# Tuning a nanobody against a Pilibacter termitis nucleotidyltransferase domain

Target, a polymerase beta nucleotidyltransferase domain-containing protein from Pilibacter termitis (possibly one domain of it): MVYTIEEIKEKVRPIAEKYEVPKIYIFGSYAKGQADSESDVDILYQKKGSKVIGFVKYEFQEELEKTLGLETDIITLESLNHEKNREHLPLFIGRVEHDKVLIYEK

Starting binder, a nanobody of 118 residues: QVQLVESGGGLVQAGGSLRLSCAASGSTSIIKLMGWYRQAPGKQRDFLAVISDTGSIDYADSVKGRFTISRDNAKNTAYLQMNSLKVEDTAVYYCAAKVGYGSPILYWGQGTQVTVSS

Here is the predicted structure of the unmutated complex.
Amino acid sequence: MVYTIEEIKEKVRPIAEKYEVPKIYIFGSYAKGQADSESDVDILYQKKGSKVIGFVKYEFQEELEKTLGLETDIITLESLNHEKNREHLPLFIGRVEHDKVLIYEK
Amino acid sequence: QVQLVESGGGLVQAGGSLRLSCAASGSTSIIKLMGWYRQAPGKQRDFLAVISDTGSIDYADSVKGRFTISRDNAKNTAYLQMNSLKVEDTAVYYCAAKVGYGSPILYWGQGTQVTVSS
């Protein structure tokens, strides 16, 4: 099964509201319209200002996976902006920044 | 069912370092999440750090850069390296664990006192 971006928005919104996440994007194959039935949903979110801290991070990811019925990869805006990551992973970060699609904003 | 035992607490001067350990027993599998909290007198328990069985880590902003969490999966043991300690870090430090990522049960150790003197 392959979701549309609008279907992902509908499923993610109540979770984003519950955890008070200010912004959520997707990236990767779903954002590029290249997803297939085996694709993970790649999620980029703003941690600052959210409840997604500590043990709650793992509850958040598990709830996303249960709701979508798919595995997720979650990363934070803060991690993309971290100096060491920008030094060591510039191509990955550049692709994420180019391809990301906003799916929720508070 | 799961038992957590902290060690490594004590008295240290400000600017010093301590390493806390938390050994888990009573589980035949690797514990998915292990972490640390602390509670100062008259305060609520505050989250400090958590590490997963795969090495994923999260820190509270208040300790980021000064505290480092690590674990040894073979020993079901988590560690908290605390550097640049301040008087404000004085508290009882508690180990916490979840057997599974979404488990409703959070296991707690009995705590170890850390006292930072000026």

The target site comprised helical residues F55, K57, Y58, E59, Q61, E62 and E65, and loop residues K47, I53 and G54. Numbering is sequential along each chain, with no antibody scheme, and all mutations were in the nanobody.

All structures and binding effects here were computed, and only experiments could confirm them.

## Trial 1

The first mutation was G to S at position 102, in CDR3. The starting design had no reliable pose, so the glycine's contacts were unknown. The variant was predicted to be tighter than the start and became the running best. S102 hydrogen-bonded to target E62, suggesting that a hydroxyl, which glycine lacks, helped anchor the loop.

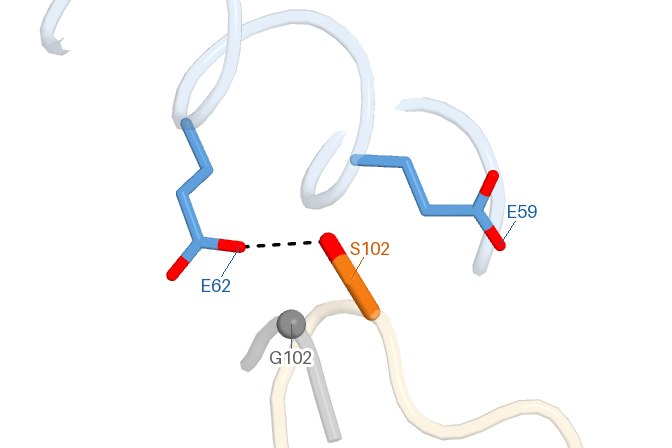
G to S at position 102 near target E59 and E62, with the old side chain gray, the new one orange and target residues blue. These views use one predicted model apiece and draw its polar contacts as dashes; the text counts only contacts that most of the models share.

## Trial 2

Next came Y to R at position 101, where the tyrosine lay against target Y58. This variant was predicted to bind worse and was dropped. It had no dependable pose, perhaps because this version of CDR3 relied on aromatic packing.

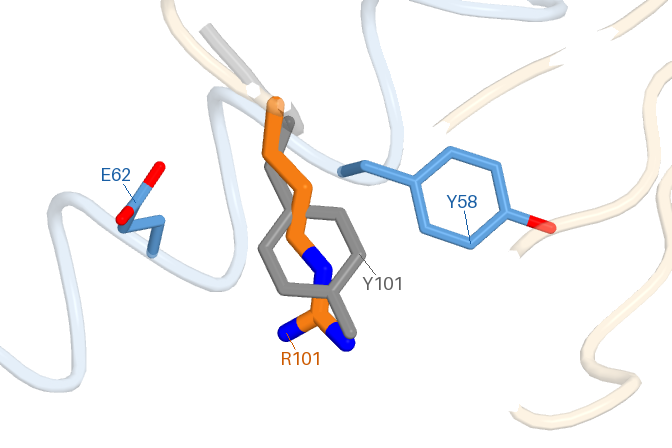
Y to R at position 101, with target Y58 and E62.

## Trial 3

This trial combined G to I at position 35, S to K at 56 and S to R at 102. G35 grazed target F55, S56 hydrogen-bonded to target K57 and Y58, and S102 to target E62. The modelled binder engaged far less tightly than the running best and was discarded. No convincing pose emerged; long, charged side chains may have fitted poorly where serines had been.

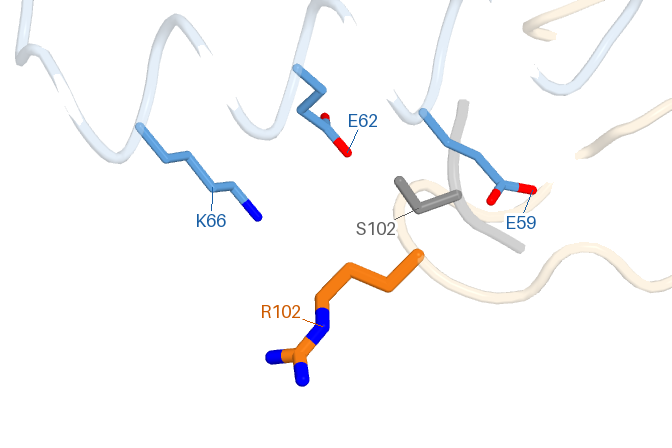
S to R at position 102, overlaid on the earlier pose, with target E59, E62 and K66.

## Trial 4

The mutations were V to T at position 50, S to I at 52 and A to I at 96. V50 packed against target G54, F55 and Y58, S52 against Y58, and A96 against F55. Predicted binding was far looser, and the running best stayed. The pose became uncertain, possibly from added polarity or crowding around the target's rings.

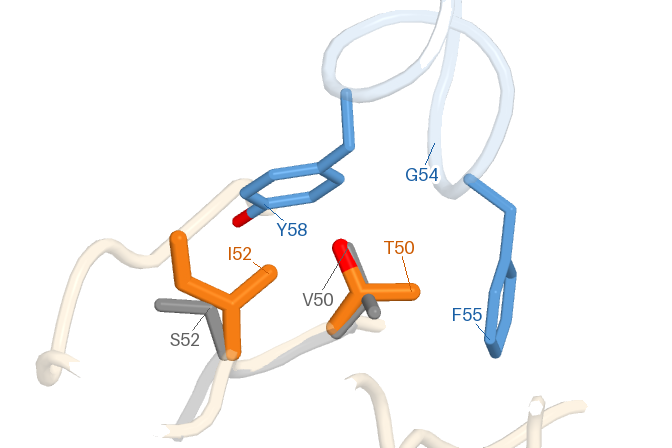
V to T at position 50 and S to I at 52, overlaid on the earlier pose, with target G54, F55 and Y58.

## Trial 5

Here S to R at position 56 was tried alone. This CDR2 serine hydrogen-bonded to target K57, rested on target Y58 and bonded to it through the backbone. The variant was predicted to bind far worse and was set aside. With no reliable pose, the reason is an inference: arginine removed a compact hydroxyl and brought bulk and positive charge beside a lysine.

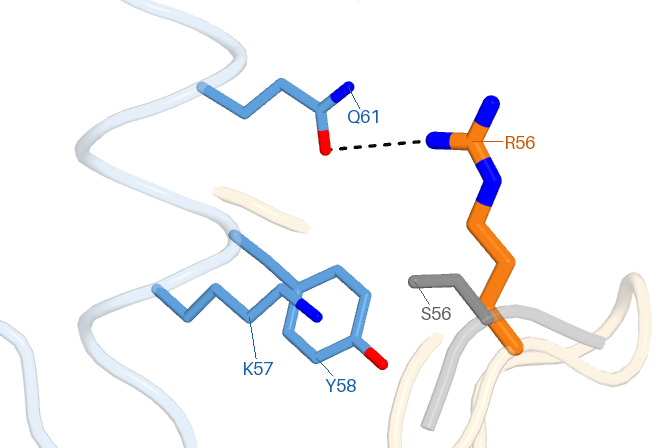
S to R at position 56, with target K57, Y58 and Q61.

## Trial 6

The mutation was L to M at position 33, in CDR1, where leucine touched target F55 and Y58. The methionine binder was computed to engage far less tightly and was not kept. It could not be placed confidently. Both residues are hydrophobic, so leucine's particular shape probably mattered.

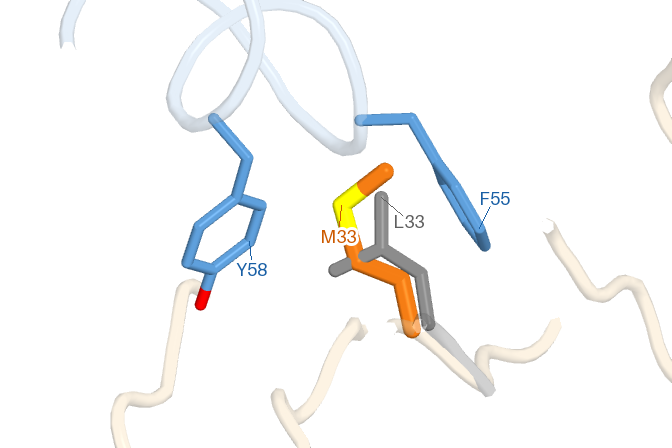
L to M at position 33, with target F55 and Y58.

## Trial 7

This trial made L to K at position 33, G to A at 35 and I to V at 57. L33 met target F55 and Y58, G35 brushed F55, and the backbone of binder I57 hydrogen-bonded to target K57. The prediction was far looser binding, leaving the running best unchanged. No clear pose formed; burying a charge against the rings was one plausible cost.

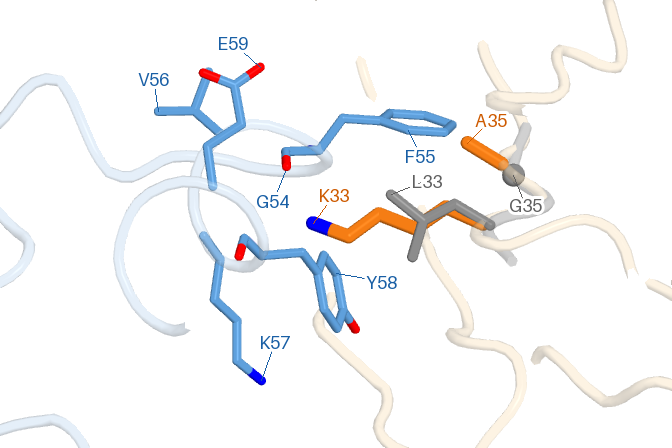
L to K at position 33 and G to A at 35, overlaid on the earlier pose, with target G54 through E59.

## Trial 8

The mutations were G to N at position 35, S to A at 56 and A to V at 97. G35 and A97 skimmed target F55, while S56 bonded to target K57 and Y58. The variant was expected to bind far worse and was dropped. Its pose was unresolved. Alanine lacks serine's hydroxyl, though either enlargement near F55 could also have hurt.

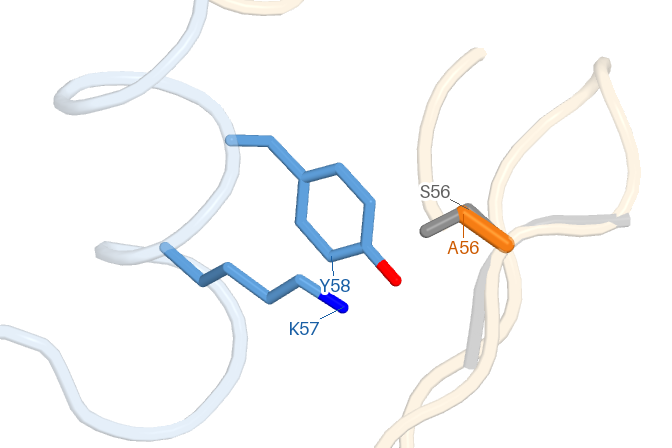
S to A at position 56, overlaid on the earlier pose, with target K57 and Y58.

## Trial 9

Next were L to T at position 33, D to E at 58 and L to N at 106. Both leucines contacted target F55. Binder D58 formed a salt bridge with target K47, hydrogen-bonded to the target's G54 backbone and lay against its K57. The modelled binder engaged far less tightly and was discarded. No stable placement was found. Polar replacements may have stripped cover from F55, and glutamate may have overreached aspartate's partners.

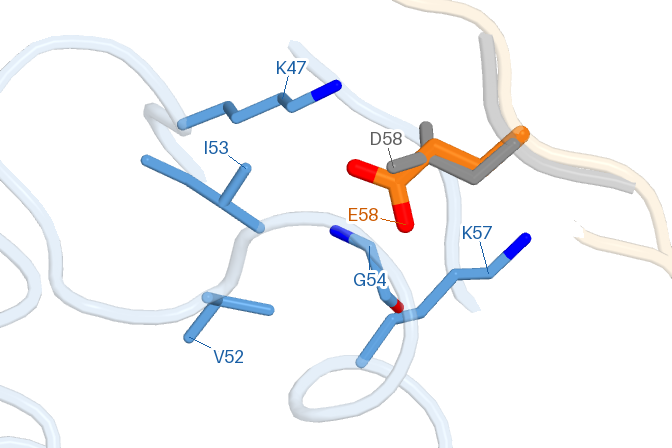
D to E at position 58, overlaid on the earlier pose, with target K47, G54 and K57.

## Trial 10

This trial combined S to Y at position 52, D to P at 58 and A to K at 97. S52 touched target Y58, binder D58 paired with target K47, and A97 grazed target F55. Computed binding was far looser, so the running best stood. The pose was uncertain. Proline could not supply the salt bridge, and the larger residues may have crowded the interface.

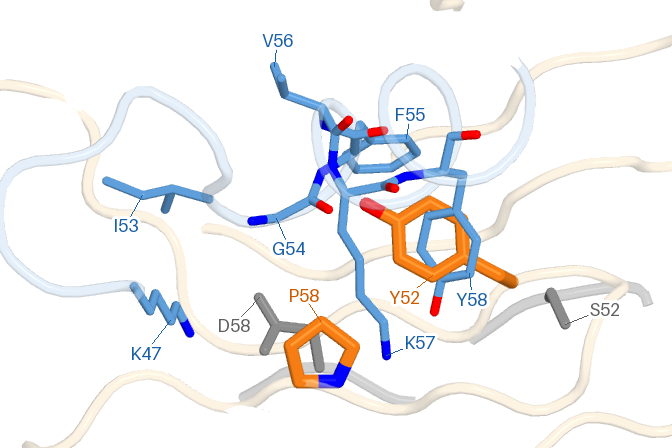
D to P at position 58 and S to Y at 52, overlaid on the earlier pose, with target K47, G54, F55 and Y58.

## Trial 11

The mutations were L to N at position 33, G to S at 35 and I to M at 51. L33 packed against target F55 and Y58, which G35 and I51, respectively, only brushed. The variant was predicted to bind far worse and was not kept. It lacked a credible pose, consistent with a need for leucine at 33, though the effects could not be separated.

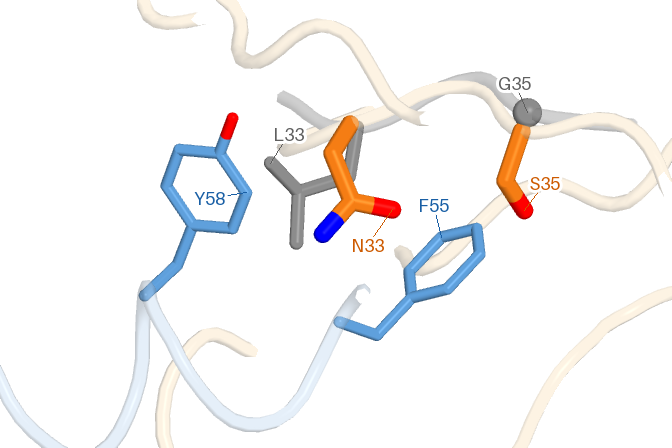
L to N at position 33 and G to S at 35, overlaid on the earlier pose, with target F55 and Y58.

## Trial 12

This trial made V to I at position 50, D to S at 58 and S to T at 102. V50 sat against target G54, F55 and Y58, while binder D58 paired with target K47 and S102 with target E62. The binder was computed to engage far less tightly and was dropped. Its placement was doubtful. Losing the charge at 58 was one possible cause, and extra methyl groups at 50 and 102 were another.

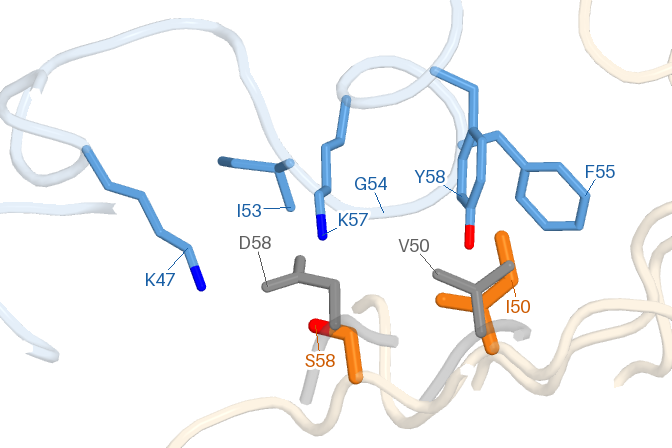
V to I at position 50 and D to S at 58, with target K47, G54, F55 and Y58.

## Trial 13

The mutation was L to M at position 106, where the CDR3 leucine rested on target F55. The variant was predicted to be tighter and became the running best. M106 packed against the same ring, so the contacts alone did not explain the gain. Its flexible chain may have fitted more closely.

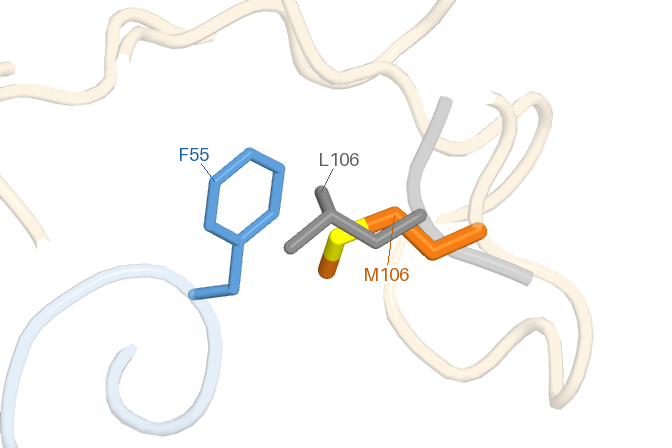
L to M at position 106, with target F55.

## Trial 14

Next came S to N at position 56, S to G at 102 and M to I at 106. S56 hydrogen-bonded to target K57 and Y58, S102 to target E62, and M106 covered target F55. The variant was expected to bind far worse and was set aside. No trustworthy pose remained, perhaps because it gave up the serine hydroxyls and methionine's flexibility together.

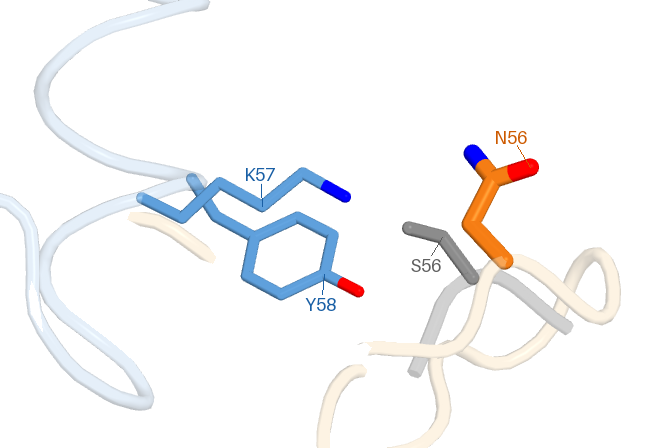
S to N at position 56, with target K57 and Y58.

## Trial 15

The mutations were L to W at position 33, V to L at 50 and Y to E at 59. L33 and V50 both met target F55 and Y58, and binder Y59 lightly touched target K47. The modelled binder engaged far less tightly, and the running best stayed. The pose was unresolved; the larger hydrophobic residues may have overfilled the space around the rings.

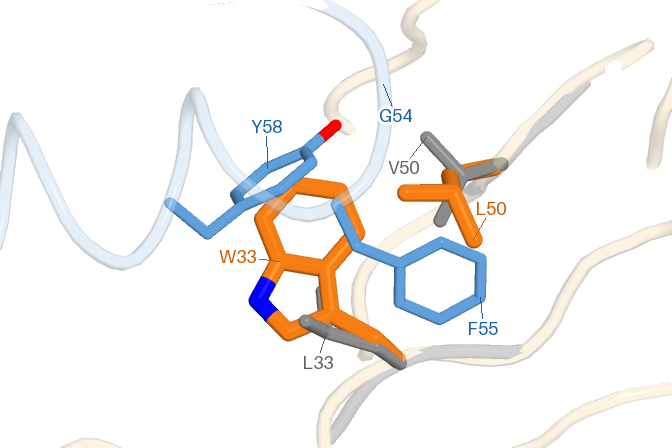
V to L at position 50 and L to W at 33, overlaid on the earlier pose, with target G54, F55 and Y58.

## Trial 16

This trial combined V to E at position 99, Y to R at 101 and I to T at 105. V99 and I105 had no lasting target contacts, while Y101 lay against target Y58 and E62. The variant was predicted to be far tighter and became the running best.

R101 kept that packing, hydrogen-bonded to target Q61 and formed salt bridges with target E62 and E65, plausibly suiting this acidic stretch of helix. Yet the same arginine had fared worse in trial 2, so it cannot take sole credit. E99 and T105 made no persistent target contacts, but they, or the inherited M106, may have helped position the loop.

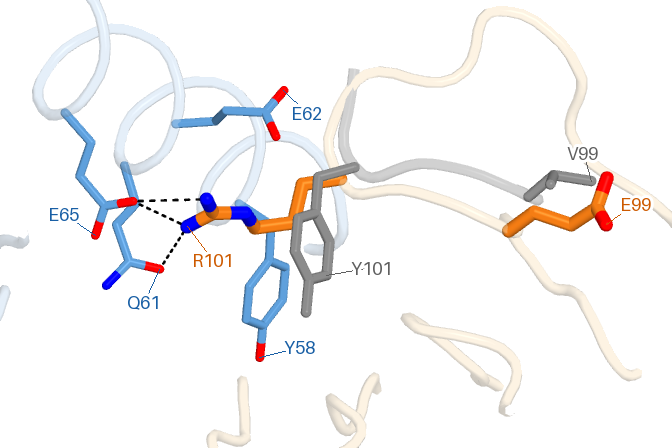
Y to R at position 101 and V to E at 99, with target Y58, Q61, E62 and E65.

## The resulting design

The best design overall came from trial 16: QVQLVESGGGLVQAGGSLRLSCAASGSTSIIKLMGWYRQAPGKQRDFLAVISDTGSIDYADSVKGRFTISRDNAKNTAYLQMNSLKVEDTAVYYCAAKEGRSSPTMYWGQGTQVTVSS

It carried E99, R101, S102, T105 and M106, all in CDR3. It was predicted to bind far better than the start, with moderate confidence in the modelled interface.

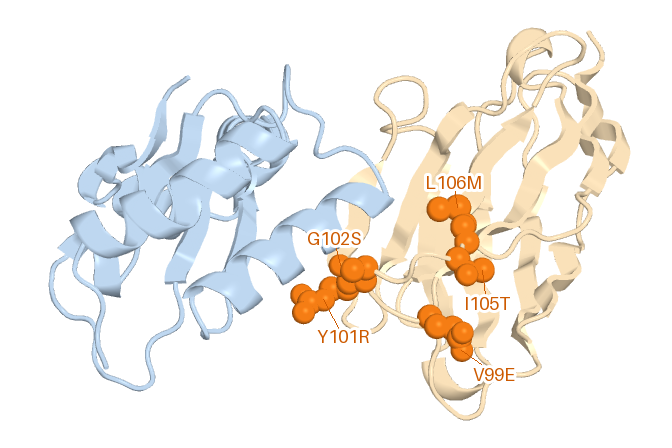
The final complex, with the target pale blue, the binder pale orange and side chains that differ from the start as orange spheres.

## What this target wants

The predictions favored closely fitted hydrophobic packing around target F55 and Y58. Binder L33 and V50 met both rings, Y37, F47, A96 and M106 lay against F55, and S52 against Y58. Methionine helped at 106 but hurt at 33, so shape appeared to matter as well as hydrophobicity.

Around that core, they favored matched polar partners. In CDR2, these were a small hydroxyl at 56 for target K57 and Y58, the backbone at 57 for target K57, and aspartate at 58 for target K47 and G54. In CDR3, they were lysine at 98 for target E59, serine at 102 for target E62, and arginine at 101 for target Q61, E62 and E65. That arginine was favored only alongside E99, T105 and M106.

The clearest changes to avoid were methionine at 33 and arginine at 56, each tested alone. The predictions also disfavored variants that added bulk or polarity around the rings or replaced binder D58, although those changes were only tried in combinations.